The target is a gamma-glutamylcyclotransferase AIG2-like domain-containing protein from Candidatus Roizmanbacteria.

Target sequence: MIQYSMDPALKKVVFTFGTLYEPRITKALLGELPEYFDAELVGFSIYRGGPDQLPDKVKQDIIAHRGSLGGLTYHFAKPDDSENVITGRAWMITDLQEKILDAWERYPAWYQKQDVEVQDKQGHLKKAFVYTQDGDGDLVDLAVFERVPGGVQEYISEAKRVREDVLNHI

Starting nanobody, numbered sequentially along the chain rather than by an antibody scheme: QVQLVESGGGLVQPGGSLRLSCAASRSLSDILYIGWYRQAPGKERESVASHIRSREPYYADSVKGRFTISRDNAKNTVYLQMNSLKPEDTAVYYCTTLVRGAASYSWGQGTQVTVSS

In silico complex, binder last:
Amino acid sequence: MIQYSMDPALKKVVFTFGTLYEPRITKALLGELPEYFDAELVGFSIYRGGPDQLPDKVKQDIIAHRGSLGGLTYHFAKPDDSENVITGRAWMITDLQEKILDAWERYPAWYQKQDVEVQDKQGHLKKAFVYTQDGDGDLVDLAVFERVPGGVQEYISEAKRVREDVLNHI
Amino acid sequence: QVQLVESGGGLVQPGGSLRLSCAASRSLSDILYIGWYRQAPGKERESVASHIRSREPYYADSVKGRFTISRDNAKNTVYLQMNSLKPEDTAVYYCTTLVRGAASYSWGQGTQVTVSS
Repeated sequence: MIQYSMDPALKKVVFTFGTLYEPRITKALLGELPEYFDAELVGFSIYRGGPDQLPDKVKQDIIAHRGSLGGLTYHFAKPDDSENVITGRAWMITDLQEKILDAWERYPAWYQKQDVEVQDKQGHLKKAFVYTQDGDGDLVDLAVFERVPGGVQEYISEAKRVREDVLNHI
Repeated sequence: QVQLVESGGGLVQPGGSLRLSCAASRSLSDILYIGWYRQAPGKERESVASHIRSREPYYADSVKGRFTISRDNAKNTVYLQMNSLKPEDTAVYYCTTLVRGAASYSWGQGTQVTVSS
């Protein structure tokens, strides 16, 4: 069966909407830019968290690397009953690239994974997963959401460090 | 969790019309997304029409101007009106919904549409 034989080689699909929406950061993290499509995620909202919402292990890791938690904010997706639609990108990734993403997101200590279906530009539902949290945060107004706060270059540098670390410990 | 039951398929001549129905086991007021998909033999399932509650309906280019998605909240039923049918519209048609708060999309069993002279 032609359609059946394509599934065994299919890469996993991750939906991103924040920092990893930016191709320069995603390429730095994953080594090569995966194939992707623009997509929308229905039934989810974006929330902003700060230092007080971090798990203790994640706080300790960040303090060890940065010296403090000052000014830290982060975004996460969470399902809710709003009519919000998150716009983002769905990336076709390898198993190795997923391991690198897990390190970037500090899965499972910080972010979780949720299986979802996203809608492409042609209206097709495609299976994907998204990194989520079920914790507290402030609802983000999507009209003014900034995907890469603070600039791209610092994230590229961190992405390269995370990638190198994962590859050196395989 | 919502049950969806499609009906209204059948055999029709080219140029004819059919109206597909999708009866939902829950109130349509709880539905964020309604979609109609089709699958012809040997092909992948493709989107035909869809509607996210706060937006304009989407239609595939191949059906624009011929197909119309609609709903009747009193009957908890979603419709696909199909006009000017062509042989290439022959497929099994499926409805799908995302209910507010649901973990995943629900799908109907499908209804066969055959357009043949």

Every structure and outcome here is computed, and none has been checked by experiment.

Does pairing L32E with R53H improve the nanobody's binding, or is it a liability? It's a large predicted liability. In the starting design, L32 in CDR1 rests against the target's V42, while R53 in CDR2 forms a salt bridge with the target's E83. The mutant has no reliable modelled pose, so there are no new contacts to inspect. Glutamate brings negative charge to a greasy contact near an acidic loop, and histidine is shorter than arginine and mostly uncharged. Either swap could be responsible, and neither is kept.

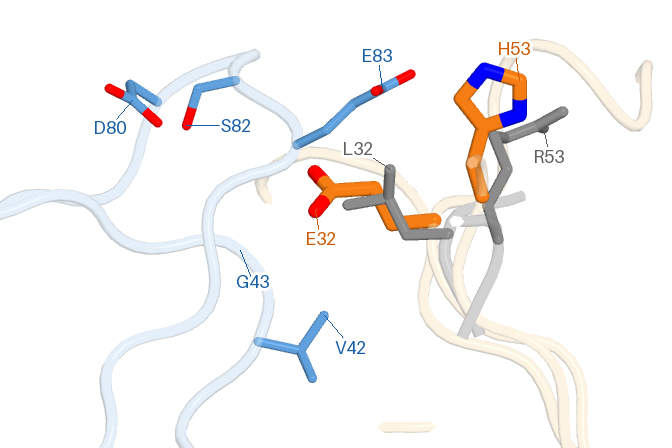
L32E and R53H near target residues V42, D80, S82 and E83, with old side chains in gray, new ones in orange and the target's residues in blue. These views use one predicted model apiece and draw its polar contacts as dashes; the text follows the consensus of the predictions, so the two can differ.

If the binder carried L32F and R55Y, would its binding get stronger? No, it is predicted to weaken sharply, and again the complex cannot be placed with confidence. Phenylalanine keeps position 32 hydrophobic, but its ring may be too bulky beside the target's V42. In CDR2, R55 pairs with the target's E40 and lies against V85, and tyrosine cannot supply that positive charge. The two possible costs can't be separated. The starting sequence remains the best design so far.

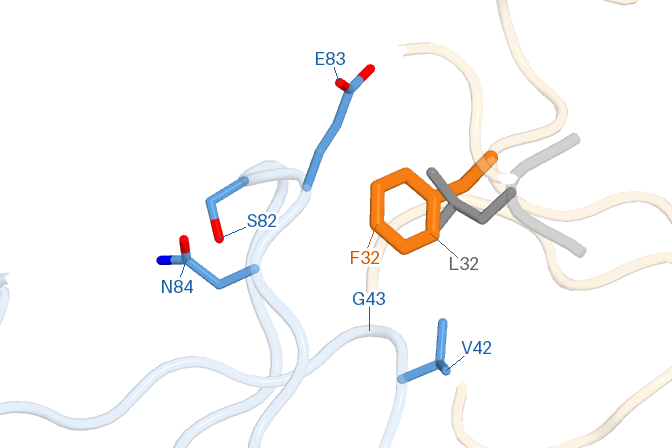
L32F with target residues V42, G43, S82, E83 and N84.

Is it correct to say that the Y58L, A103V mutant outperforms the best design so far? Correct; its predicted binding is much better. A103 in CDR3 only grazes the target's D115, whereas valine nestles against F44, P79 and Q114. In CDR2, Y58 lies on the target's Q122 and G123 and hydrogen bonds to the Q122 backbone. Leucine gives that up and merely brushes Q119, K121 and G123. The binder's L32 also gains contact with E83.

A branched hydrocarbon settling onto phenylalanine and proline is an appealing explanation for the gain, although neither swap is tested alone. Both are carried forward.

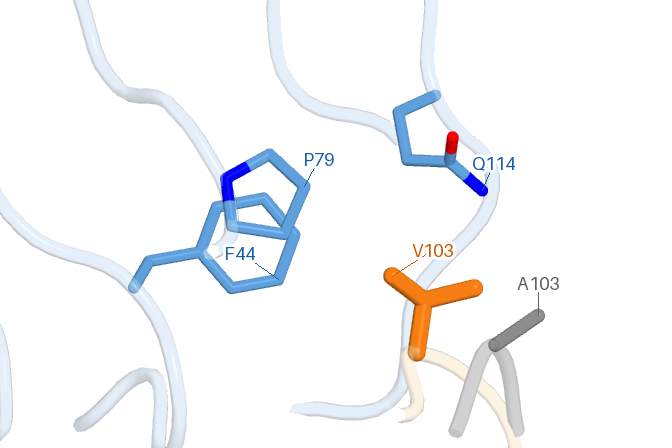
A103V with target residues F44, P79 and Q114.

Does I52L improve binding, or is it a liability? The prediction makes it a liability. I52 in CDR2 sits against the target's V42, and leucine holds that contact while also reaching V85. Elsewhere, though, the binder's Y33 loses its packing on L125, and its S50 loses a hydrogen bond to Q119. Leucine branches one carbon farther from the backbone than isoleucine, and that change of shape may shift how neighboring residues meet the target. Isoleucine stays.

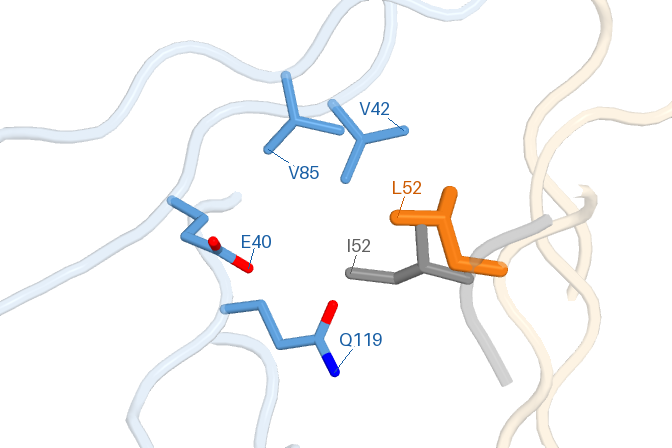
I52L with target residues E40, V42, V85 and Q119.

Would S50N together with L58D strengthen binding? No, it is expected to weaken instead. Both positions are in CDR2. S50 hydrogen bonds to the target's Q119, but the larger asparagine just skims Q119 and G123. Aspartate at 58 loses even the light contacts of leucine, and the binder's Y33 again comes away from L125. Serine may simply be the length that suits Q119, though the aspartate could share the blame. Both swaps are dropped.

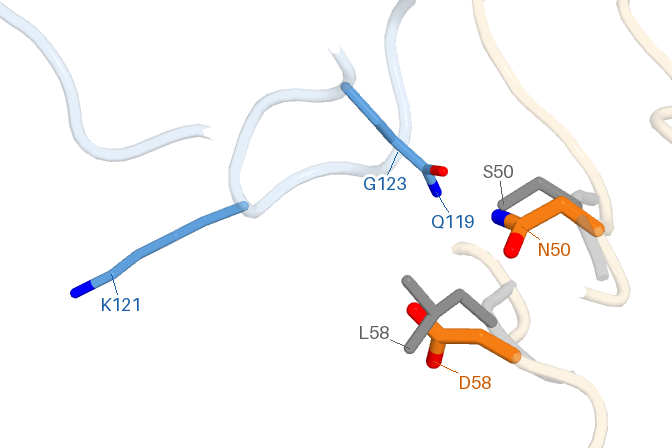
S50N and L58D with target residues Q119, K121 and G123.

Is it correct that L32I outperforms the best design so far? Correct; it comes out ahead in predicted binding. This CDR1 side chain lies against the target's V42 and E83 both before and after the swap, so the contacts don't explain the gain. Isoleucine's branch near the backbone may fit the surface more closely or steady the loop. L32I joins Y58L and A103V in the best design so far.

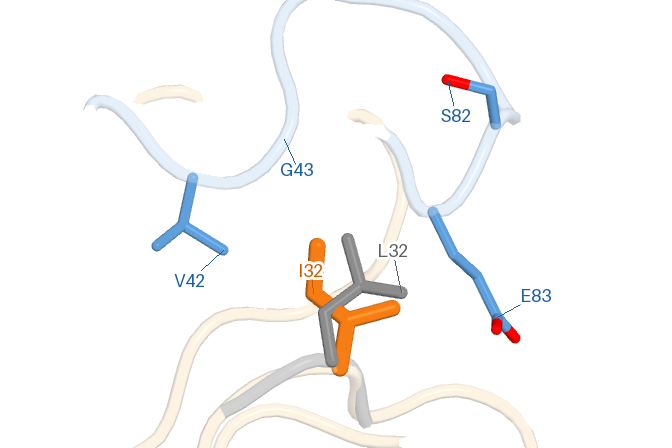
L32I with target residues V42, G43, S82 and E83.

Do I52N and R100K improve binding, or are they a liability? Together they are a predicted liability. Asparagine at 52 trades isoleucine's packing on the target's V42 for faint contact with V42 and V85. In CDR3, R100 lies along the target's D81 and E83, hydrogen bonding to the D81 backbone and forming a salt bridge with E83. Lysine keeps the salt bridge but lets go of D81.

Arginine's broad tip can bridge neighboring groups more readily than lysine's single amine, and a polar amide is a poor partner for valine. Both changes plausibly contribute, and neither is kept.

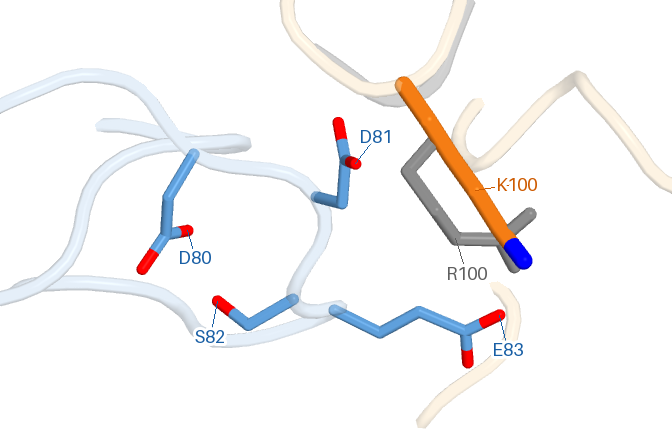
R100K with target residues D80, D81, S82 and E83.

If the binder carried T96V, would its binding get stronger? No, predicted binding stays about the same. Position 96, at the base of CDR3, only grazes the target's L125 with either side chain. Valine has nearly the shape of threonine, with a methyl in place of the hydroxyl, so little change is unsurprising at so light a contact. The best design so far keeps T96.

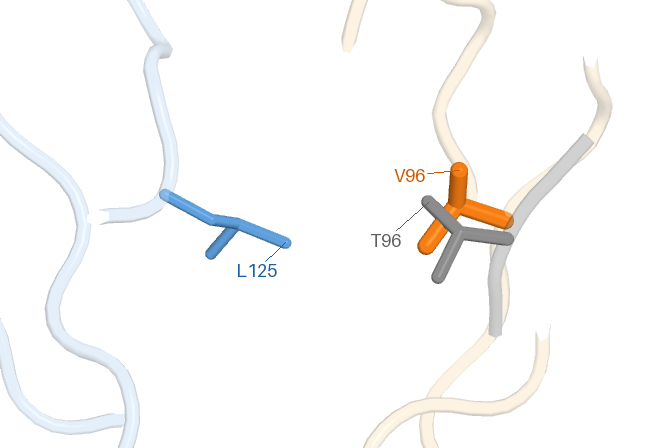
T96V with target residue L125.

Is it correct to say that the I52Q, V103H mutant outperforms the best design so far? Incorrect; it is predicted to underperform by a wide margin. Glutamine at 52 still lies on the target's V42 and adds a hydrogen bond to Q119. Histidine at 103 keeps F44 and Q114 and hydrogen bonds to Q114, but loses P79. The binder's W107 also picks up contact with L125.

New hydrogen bonds don't guarantee a better design. Both swaps put polar groups against greasy surfaces, and the cost of stripping away their water may outweigh the bonds they make. Both are discarded.

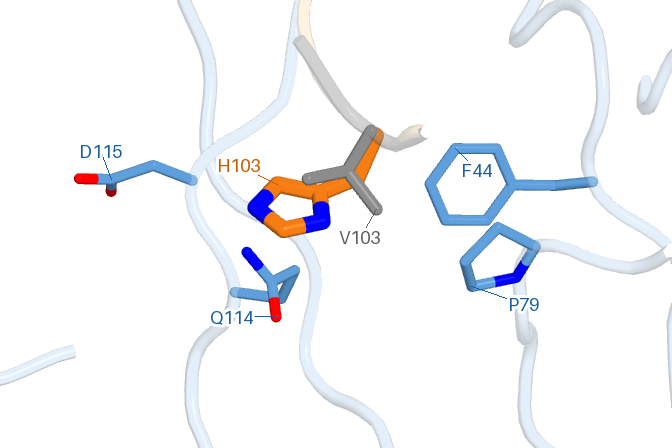
V103H with target residues F44, P79, Q114 and D115.

Does combining G101H with Y105M improve binding, or is it a liability? It's a severe liability in the prediction, which yields no trustworthy pose. In CDR3, G101 passes lightly by the target's D80 and D81, while Y105 lies across E117 and L125. Histidine may crowd the loop or prevent a bend that glycine allows, and flexible methionine lacks tyrosine's flat face. Without a pose these remain guesses, and the best design so far is unchanged.

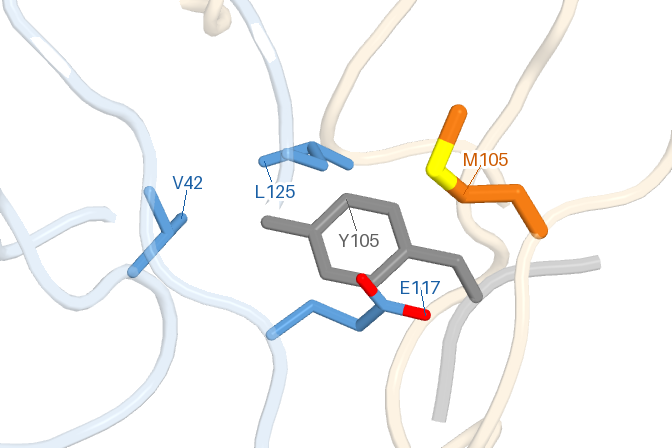
Y105M with target residues V42, E117 and L125.

Would S104E make binding stronger? No, computed binding stays about level. Neither serine nor glutamate at this CDR3 position holds a lasting contact with the target. The side chain probably faces solvent, where an added charge is easily accommodated. S104 stays in the best design so far.

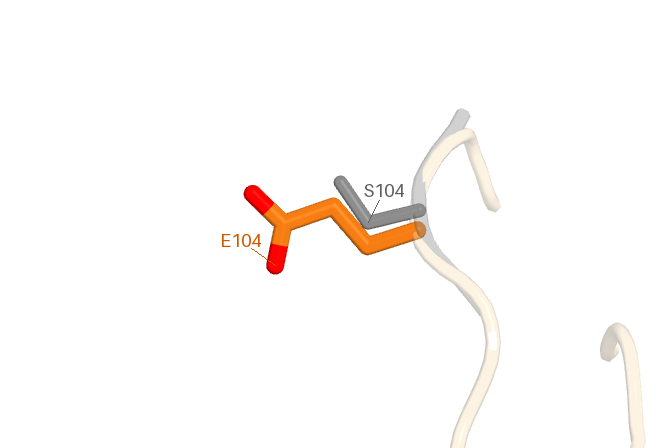
S104E, with no target residue near enough to be drawn.

Is it correct that R55N with L98F outperforms the best design so far? Incorrect; predicted binding is far worse. Asparagine at 55 loses arginine's salt bridge with the target's E40 and its packing on V85, and makes no steady contact in return. In CDR3, L98 rests on the target's V42, and phenylalanine extends that contact to G43. Meanwhile the binder's V103 loses its hold on F44, P79 and Q114.

The larger ring may push CDR3 out of position, but the missing salt bridge could matter as much. Neither swap is carried forward.

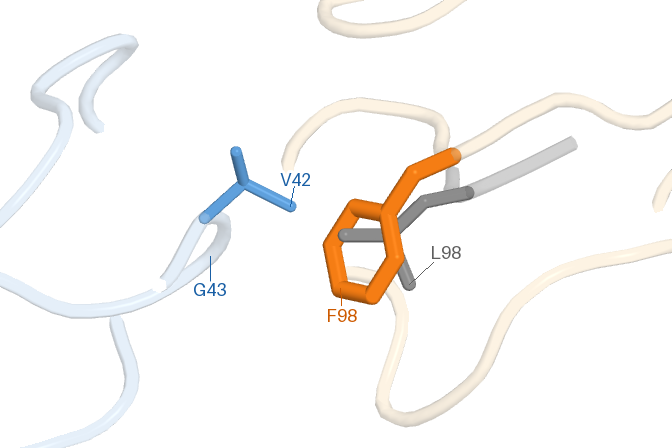
L98F with target residues V42 and G43.

Do R100D and Y105F improve binding, or are they a liability? They are a large predicted liability. Aspartate at 100 loses the salt bridge with the target's E83 and the hydrogen bond to the D81 backbone, leaving only a glancing contact with D81. Phenylalanine at 105 covers E117 and L125 just as tyrosine does, and the binder's S54 gains a hydrogen bond to E83.

Reversing the charge beside the target's acidic D80, D81 and E83 is the likelier culprit, although a cost from losing the tyrosine hydroxyl can't be excluded. Both swaps are dropped.

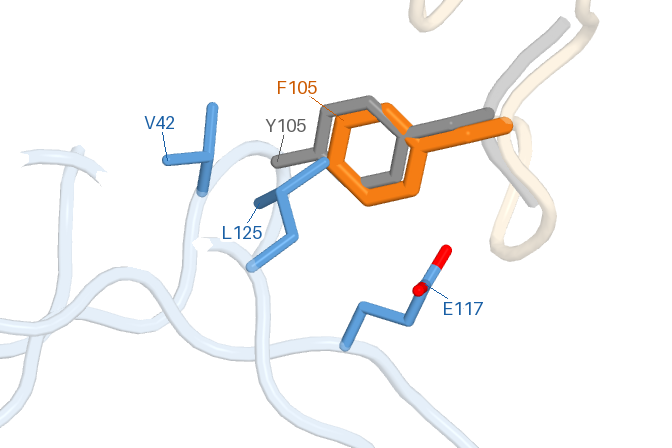
Y105F with target residues V42, E117 and L125.

If the binder carried T96V and S104E together, would its binding get stronger? Yes, it is predicted to get stronger, even though each swap alone is about neutral. V96 still only brushes the target's L125, and E104 still has no steady partner. The differences lie elsewhere: the binder's V103 now also reaches V116, while its R55 loses contact with V85. The pair may subtly reseat CDR3, but the swapped residues' own contacts don't account for the gain. Both enter the best design so far.

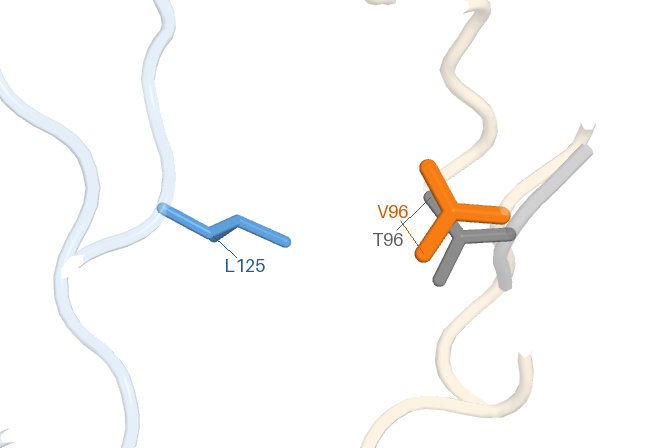
T96V with target residue L125.

Is it correct to say that the R100S, G101P mutant outperforms the best design so far? Incorrect; its predicted binding is weaker. Serine at 100 hydrogen bonds to the backbone of the target's D80, and proline at 101 settles against D80, which glycine only skims. However, arginine's contacts with D81 and its salt bridge with E83 disappear. The binder's Y37 also loses its packing on L125, and its V103 slips off V116. The lost charge and a stiffer loop could both be at work, and neither swap is kept.

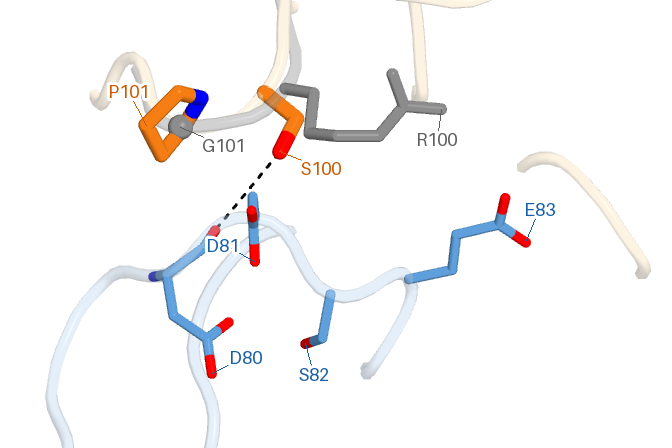
R100S and G101P with target residues D80, D81, S82 and E83.

The best design overall carries L32I, Y58L, T96V, A103V and S104E. Its interface is modelled with confidence, and its predicted binding is far better than that of the starting nanobody.

Final sequence: QVQLVESGGGLVQPGGSLRLSCAASRSLSDIIYIGWYRQAPGKERESVASHIRSREPLYADSVKGRFTISRDNAKNTVYLQMNSLKPEDTAVYYCVTLVRGAVEYSWGQGTQVTVSS

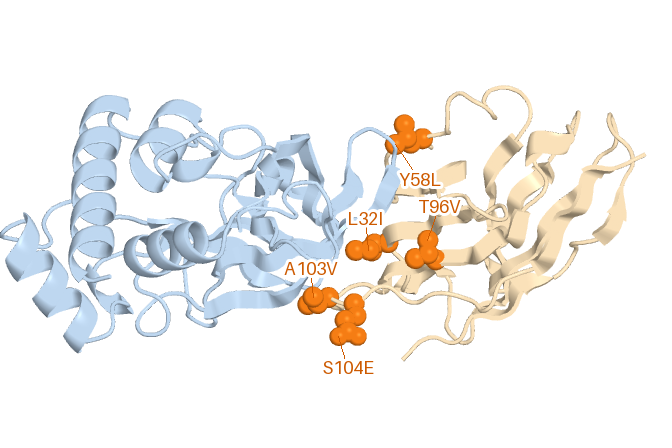
The final complex, with the target in pale blue, the binder in pale orange and the side chains that differ from the start as orange spheres.

So what does this target want from a binder? The predictions favor compact, branched hydrophobic side chains on its exposed strands. The binder's I32, I52 and L98 gather around the target's V42, and its V103 covers F44, P79, Q114 and V116. Shape matters here, since isoleucine beats leucine at both 32 and 52 in single swaps. Mutants with aromatic rings at 32 or 98, or polar side chains at 32, 52 or 103, all fare worse, though each carries a second swap.

The predictions also favor arginines facing the target's acidic residues: R53 and R100 at E83, and R55 at E40. Every mutant that replaces one of them loses ground, again always alongside another change. Negative charge is best kept away from the target's D80 to E83 loop, although it is tolerated at binder position 104, which has no steady contact.

The rest of the modelled interface runs along the target's E117 to L125. The binder's Y33 and Y105 lie on L125, its small, polar S50 hydrogen bonds to Q119, and its framework residues Y37 and S47 hydrogen bond to the backbone there. Y33, Y37 and S47 are never varied, so their importance is inferred from contacts alone. Overall, the predictions favor preserving these contacts and the salt bridges while refining hydrophobic fit in small steps, and they discourage trading that fit for extra bulk or new hydrogen bonds.